# Editing a helical minibinder against a phasin

Our target was a phasin family protein from Actinomycetota, or possibly one domain of it. Its binding site lay along helices rich in methionine and other hydrophobic residues, with polar and charged side chains among them.

Target sequence: MDPKMMQKMMVEGMRAGMRMTFDAVNSMQEQMEKVWRIILEQGEDARKEGEKVLTDWMENMRKSREEFRRNLEDGLRKMEELIGQE

We began with a 94-residue minibinder that laid two helices against this site.

Starting binder: MRRRRRRRRHEALREEIDDILEKIERFKEEQDERHEAIIDMIRELFDGDEAELLKDFVKAYHDFVTKAVDKMERIIRALLKYLDEDFEDEEDDD

The two are predicted to dock like this:
Amino acid sequence: MDPKMMQKMMVEGMRAGMRMTFDAVNSMQEQMEKVWRIILEQGEDARKEGEKVLTDWMENMRKSREEFRRNLEDGLRKMEELIGQE
Amino acid sequence: MRRRRRRRRHEALREEIDDILEKIERFKEEQDERHEAIIDMIRELFDGDEAELLKDFVKAYHDFVTKAVDKMERIIRALLKYLDEDFEDEEDDD
């Protein structure tokens, strides 16, 4: 197989796998959020600080994953451009 | 001429791969730090069965994300190895 074709196939596979992985992680976080809300609803008023900490953590994790995904997409796009230039 | 163009392309591709690998390592470090922090906070704020259930979910999440990112890293490192070996083989040919 042509080395450029191999590189293109690896990048394309990486892109597809990355999309599936981020979708799965997002779904897992949604499921985790549902369970945490059930647990927090059983709690007393003293759990407001815990609820805030967990909510902030989940939002920060989502933001971190979004930034990471954008960085990977940008890198893959640049690699595709370099591979296709020749 | 042709060797110079091949070297420039190889260096550019290698640079992009190194950048991606650095971002992956930074992301993994960030996730590890946040994992330890949230486990500690759960210990401080929750007790008994509730704390254990919350920690179990956080640990499952962390394990899943870590394994997914490790797989991405392995593929990227395989591409790097392939790129370097292909470049070296062409340099050695005549």
């Amino acid at each position: 197989m042509d080395p450029k074709m191999m590189q293109k196939m690896m990048v394309e596979g990486m892109r597809a796998g990355m999309r599936m992985t981020f979708d799965a992680v997002n779904s897992m976080q949604e499921q985790m959020e549902k369970v945490w809300r059930i647990i927090l609803e059983q709690g007393e008023d003293a759990r407001k600080e815990g609820e805030k900490v967990l909510t902030d953590w989940m939002e920060n994790m989502r933001k971190s994953r979004e930034e990471f995904r954008r960085n990977l997409e940008d890198g893959l796009r640049k690699m595709e451009e370099l591979i296709g230039q020749e | 001429m042709r060797r110079r163009r091949r070297r420039r392309r190889h260096e550019a591709l290698r640079e992009e791969i190194d950048d991606i690998l650095e971002k992956i390592e930074r992301f993994k470090e960030e996730q590890d730090e946040r994992h330890e922090a949230i486990i500690d906070m759960i210990r401080e704020l929750f007790d008994g069965d509730e704390a254990e259930l919350l920690k179990d979910f956080v640990k499952a999440y962390h394990d899943f994300v870590t394994k997914a990112v490790d797989k991405m890293e392995r593929i990227i490192r395989a591409l790097l190895k392939y790129l370097d070996e292909d470049f070296e083989d062409e340099e050695d040919d005549d």

All structures and binding outcomes here came from computation, with no measurement behind them. In each round, a script edited the reference, meaning the best design so far, and the variant was compared with it.

## Round 1: K23→I

K23, in the binder's first helix, rested against the target's N71. With K23→I, the design ranked better and became the reference. Isoleucine kept that contact and added the target's F68, probably because a branched hydrocarbon suited the aromatic ring better than a charged lysine did.

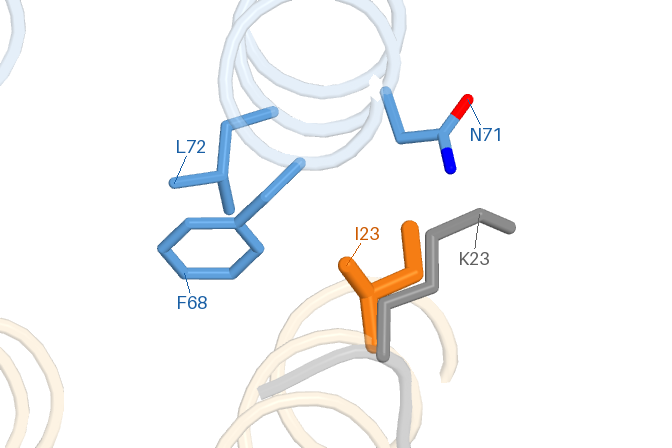
K23→I beside the target's F68, N71 and L72, with the old side chain gray, the new one orange and target residues blue. Only one of the repeated predictions is pictured each time, with dashes for its possible hydrogen bonds; the text goes by what most predictions agree on, which may be fewer bonds.

## Round 2: A12→W and M72→E

The binder's A12 touched the target's L82, while M72, in the second helix, nestled among the target's M18, T21, F22 and F68. This pair of edits was predicted to be damaging. Tryptophan still met L82, but glutamate reached only the target's G17 and M18. Putting a charge in a hydrophobic patch was the likely cost, though neither edit was tested alone.

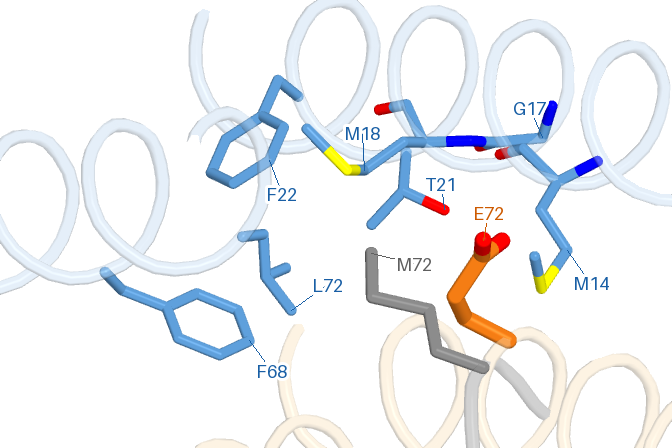
M72→E with the target's M14, G17, M18, T21, F22, F68 and L72.

## Round 3: F57→V, A60→W and Y61→A

In the second helix, F57 lay against the target's M32 and V35, and A60 grazed its M28. Binder Y61 contacted the target's M32, W57 and M61 and hydrogen-bonded to its R65.

The variant scored below the reference. Valine kept only M32, while tryptophan met M28 and alanine touched M28 and M32. The added ring apparently could not make up for those removed.

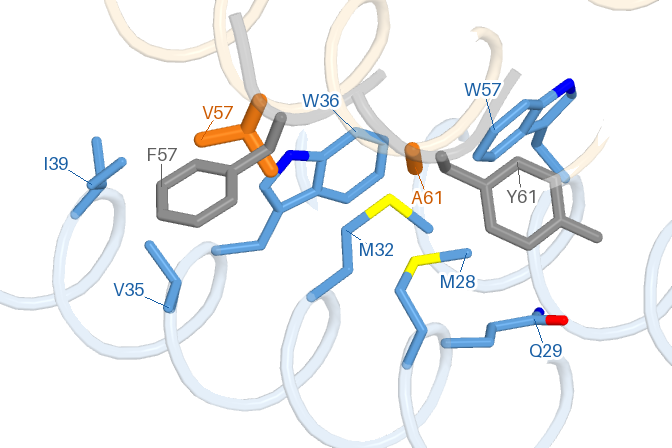
Y61→A and F57→V with target residues including M28, M32, V35 and W57.

## Round 4: E16→D and A78→Q

Binder E16 lay along the target's K78 and M79, and binder A78 only brushed its M10. Predicted affinity fell sharply, and the variant could not be placed on the target with confidence. Aspartate has less reach than glutamate and favors helices less, but without a reliable structure, neither edit could be singled out.

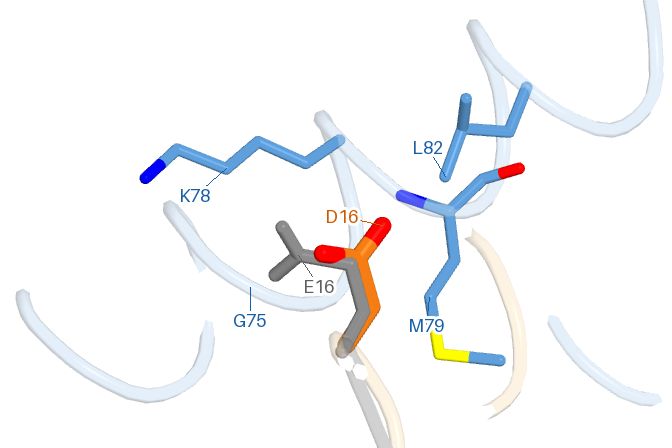
E16→D, laid onto the earlier pose, near the target's G75, K78, M79 and L82.

## Round 5: E50→V, A60→S and I76→Y

Binder E50 touched the target's I39 and formed a salt bridge with its R47. Binder A60 grazed the target's M28, and I76 sat against its M14.

Together, these edits ranked worse. The salt bridge disappeared, serine stayed marginal, and tyrosine contacted the target's M14 and L76. Nearby, binder L79 traded the target's M79 for M14. The bulky ring may have disturbed local packing, although its effect was not isolated.

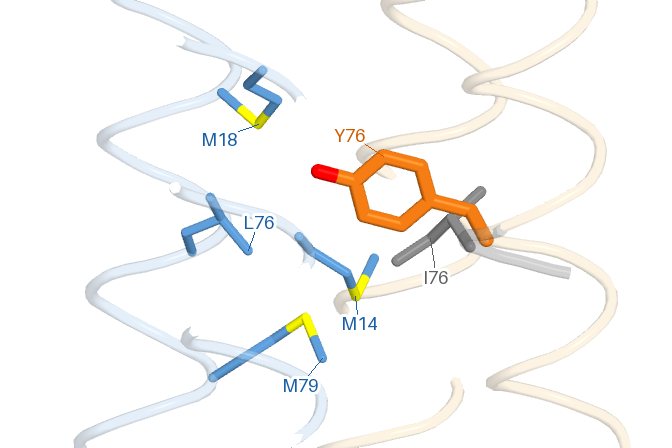
I76→Y with the target's M14, M18, L76 and M79.

## Round 6: Y61→L and E90→Q

Binder Y61 contacted the target's M32, W57, M61 and R65, whereas E90, in the tail, had no lasting partner. The edits were predicted to be neutral, and the reference stayed. Leucine retained only M32, and glutamine remained free. The tyrosine's hydrogen bond thus seemed dispensable here, perhaps because a sizeable hydrophobic side chain could stand in.

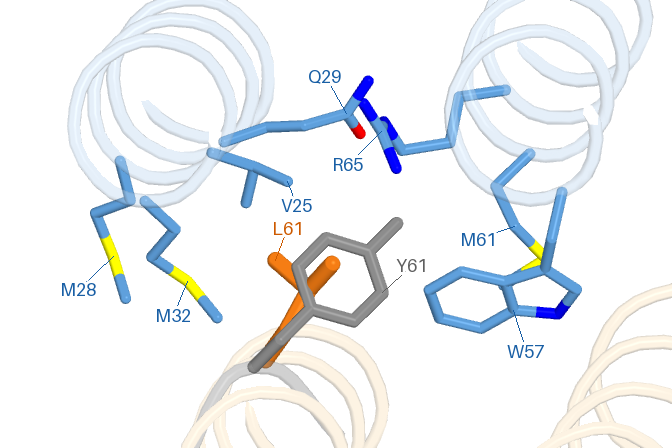
Y61→L with target residues including M32, W57, M61 and R65.

## Round 7: E30→Y and E50→T

Binder E30 hydrogen-bonded to the target's S64, and E50 paired with its R47 and touched I39. This combination was predicted to be advantageous, so both edits were carried forward.

Tyrosine lay against the target's M61 and S64, while threonine only skimmed I39. The added aromatic packing may have outweighed the lost polar bonds, which often contribute little when exposed to water. The credit nevertheless belonged to the pair.

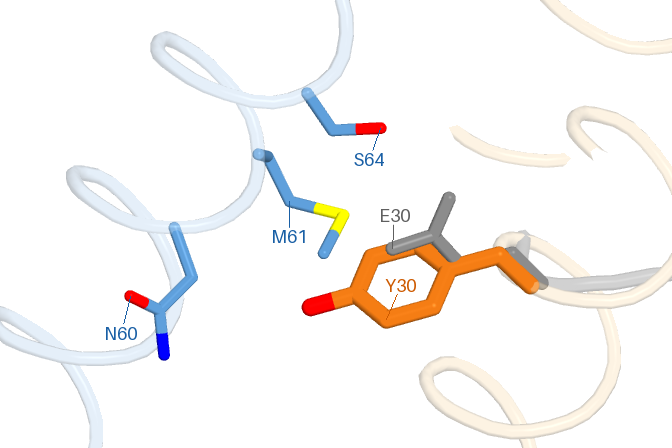
E30→Y beside the target's N60, M61 and S64.

## Round 8: I38→A and L45→V

Toward the end of the first helix, I38 met the target's W57, and L45 covered its E49, G50 and V53. The design scored below the reference. Alanine still touched W57, but valine hardly reached the target's A46 and G50. Shortening both side chains probably left this end of the interface less well filled.

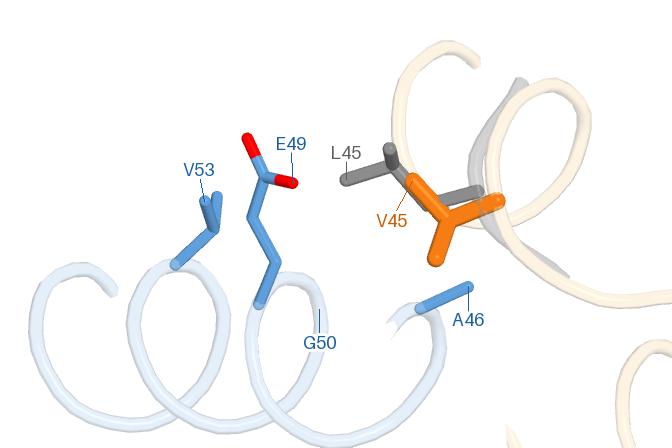
L45→V near the target's A46, E49, G50 and V53.

## Round 9: I20→L

Binder I20 sat against the target's G75 and M79. Moving its branch point with I20→L was predicted to be deleterious. Leucine kept G75 but exchanged M79 for the target's L72, and binder Y30 lost the target's M61. Since the two side chains are similar in size and hydrophobicity, shape was the likely cause.

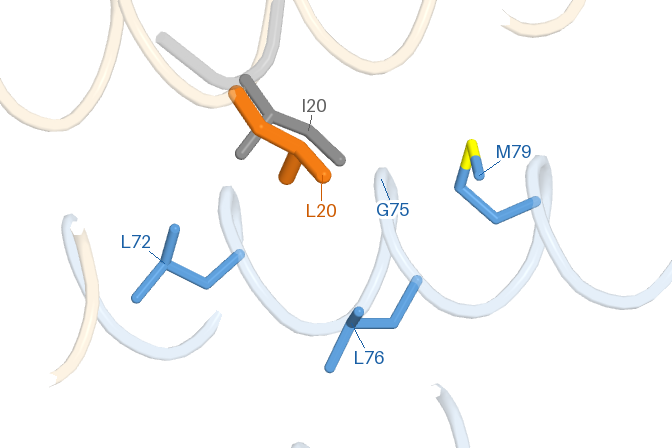
I20→L with the target's L72, G75, L76 and M79.

## Round 10: I38→V

Binder I38 leaned on the target's W57. Trimming it to valine was predicted to be tolerated, ranking about level, and the reference was kept. Valine still met W57, suggesting that isoleucine's extra carbon added little.

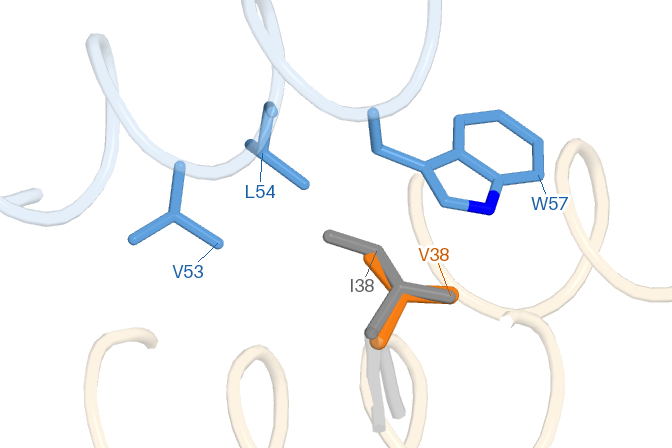
I38→V beside the target's V53, L54 and W57.

## Round 11: A12→P, I20→V and I76→A

Binder A12 touched the target's L82, I20 its G75 and M79, and I76 its M14. Predicted affinity rose, and all three edits entered the reference.

Proline kept L82, valine kept G75, and alanine only grazed M14. Elsewhere, binder H10 gained a hydrogen bond to the target's E86, and binder I75 reached its M10. Proline is easiest to accommodate at the start of a helix, where this one sat, and the smaller side chains may have let the helices settle differently. No edit was tested separately.

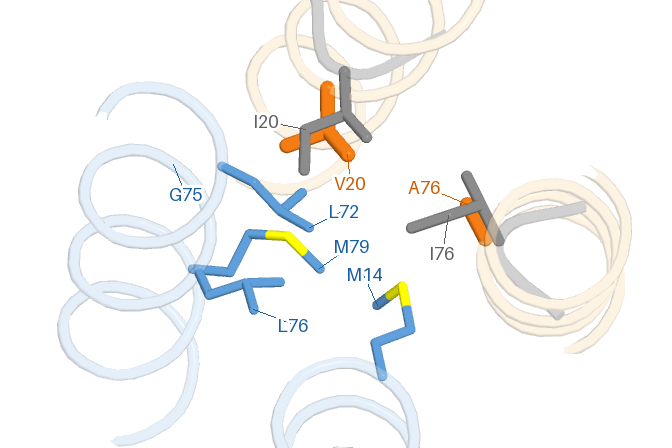
I20→V and I76→A with the target's M14, L72, G75, L76 and M79.

## Round 12: V58→A and Y61→N

Binder V58 rested on the target's W57. Binder Y61 now spanned the target's V25, M28, W57, M61 and R65, still hydrogen-bonding to the last.

The variant ranked far worse. Alanine touched the target's W36 instead, and asparagine reached only M32. Leucine at position 61 had been tolerated despite losing contacts too, so the likelier problem was a small polar group in hydrophobic surroundings, possibly compounded by shrinking V58.

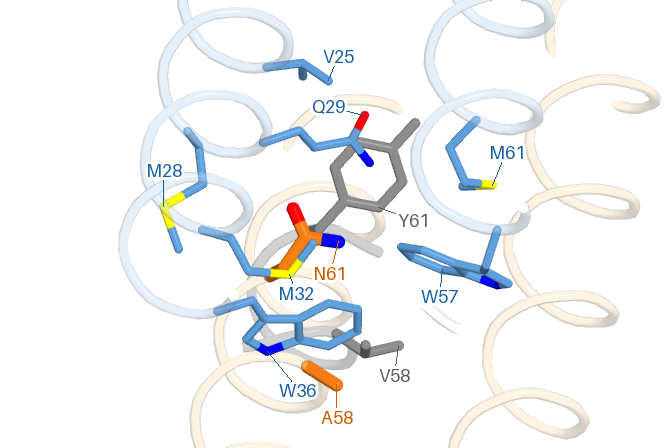
Y61→N and V58→A with target residues including V25, M28, M32, W36, W57 and M61.

## Round 13: H10→Y

H10, in the loop before the binder's first helix, touched and hydrogen-bonded to the target's E86. With tyrosine there, predicted affinity fell. The new side chain found no steady partner, perhaps because its longer ring system put the hydrogen-bond donor out of position.

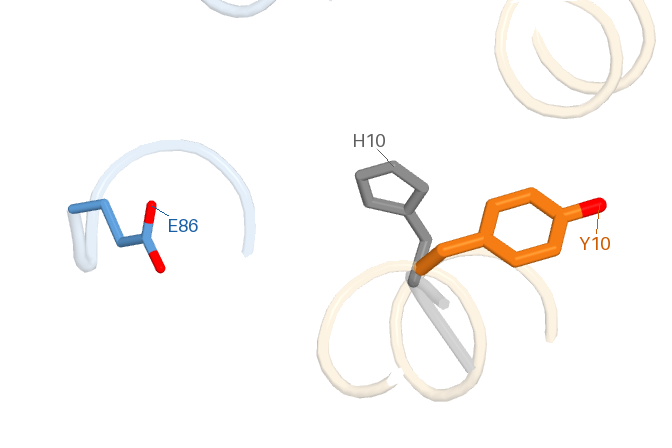
H10→Y near the target's E86.

## Round 14: R9→L

R9, in the same binder loop, had no persistent contact with the target. R9→L scored far below the reference and yielded no reliable bound arrangement. The contacts did not explain this.

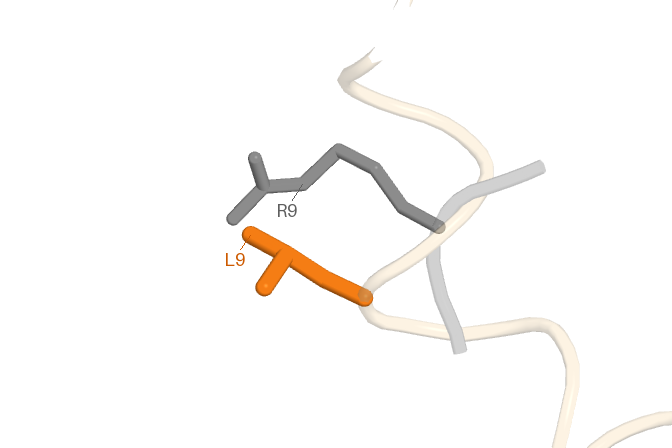
R9→L, with no target residue close enough to draw.

## Round 15: A68→E

A68, in the binder's second helix, sat against the target's T21. The glutamate variant ranked worse. It formed a salt bridge with the target's R65, but with the binder in a different pose. A larger, charged side chain probably did not fit where alanine had, and the new ion pair did not compensate.

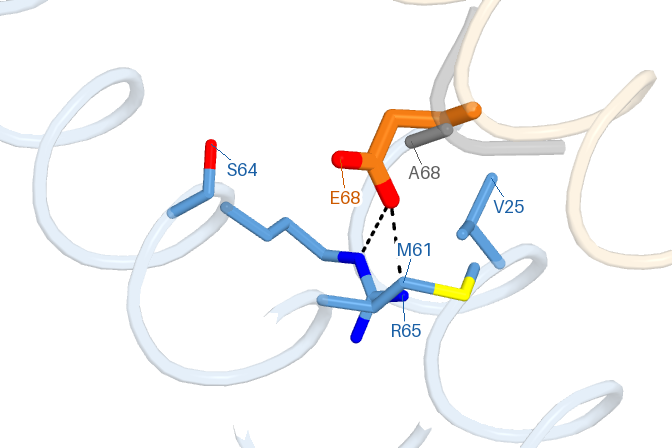
A68→E, with the old binder laid onto the new pose, near the target's V25, M61, S64 and R65.

## Round 16: E33→R

E33, in the binder's first helix, made no steady contact with the target. Reversing its charge was predicted to be severely damaging, leaving no trustworthy pose. Charge interactions within the binder might have been upset, but the interface contacts offered no explanation.

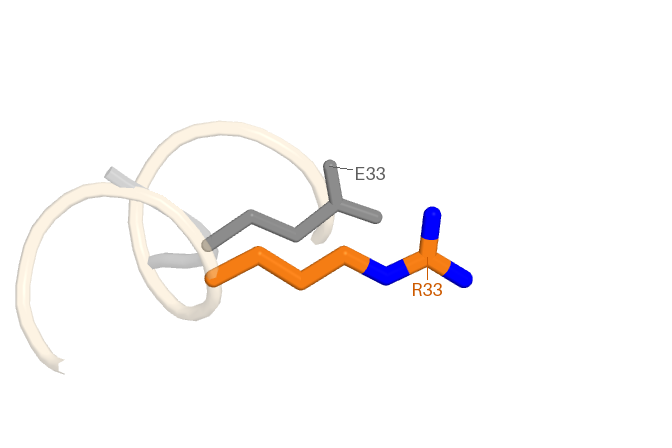
E33→R, laid onto the earlier pose, with no target residue close enough to draw.

## Round 17: F64→I

F64, in the binder's second helix, lay across the target's T21, A24 and V25. F64→I was predicted to be beneficial and was kept. Isoleucine contacted the target's V25 and M28, and binder V20 reached its M79. A compact aliphatic side chain may have fitted that surface better than a flat ring.

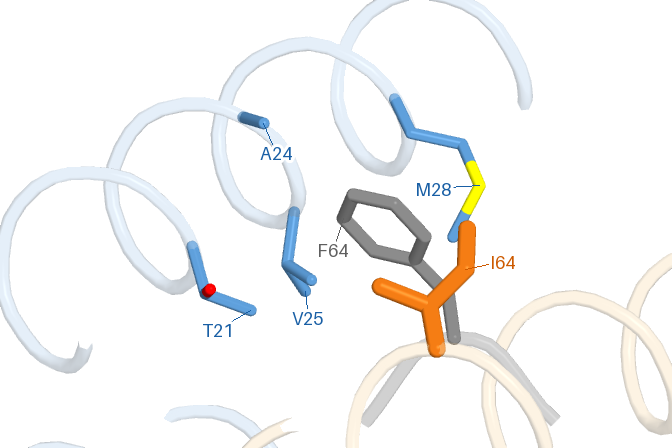
F64→I with the target's T21, A24, V25 and M28.

## The final design

The best design overall came from round 17 and carried A12→P, I20→V, K23→I, E30→Y, E50→T, F64→I and I76→A. It ranked far better than the start, with a confidently predicted interface.

Final binder: MRRRRRRRRHEPLREEIDDVLEIIERFKEYQDERHEAIIDMIRELFDGDTAELLKDFVKAYHDIVTKAVDKMERIARALLKYLDEDFEDEEDDD

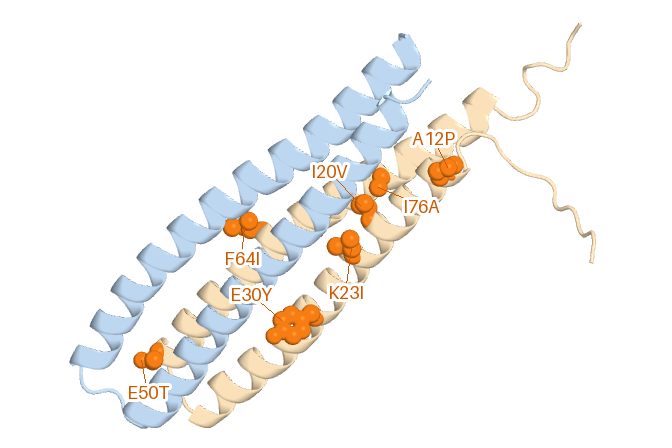
The final complex, with the target pale blue, the binder pale orange and the side chains that differ from the start as orange spheres.

## What this target wants

The predictions favored hydrophobic packing along both binder helices, with shape mattering more than bulk. In the first helix, they favored isoleucine at 23, against the target's F68 and N71, and accepted isoleucine or valine at 38, against its W57. Tyrosine at 30 and valine at 20 advanced only alongside other edits. Binder L13, I17, I24 and F27 also carried the interface but were never varied.

In the second helix, the predictions favored isoleucine at 64, against the target's V25 and M28, a large hydrophobic residue at 61, and alanine over glutamate at 68. Binder F57 and M72 looked worth keeping, as did E16 and L45 in the first helix, though that evidence came from combined edits. The salt bridge from binder position 50 appeared expendable.

The predictions argued against leucine at 20, tyrosine at 10, and charged or small polar side chains in the hydrophobic core of the interface. They also favored leaving binder R9 and E33 alone, even though neither held a steady contact with the target.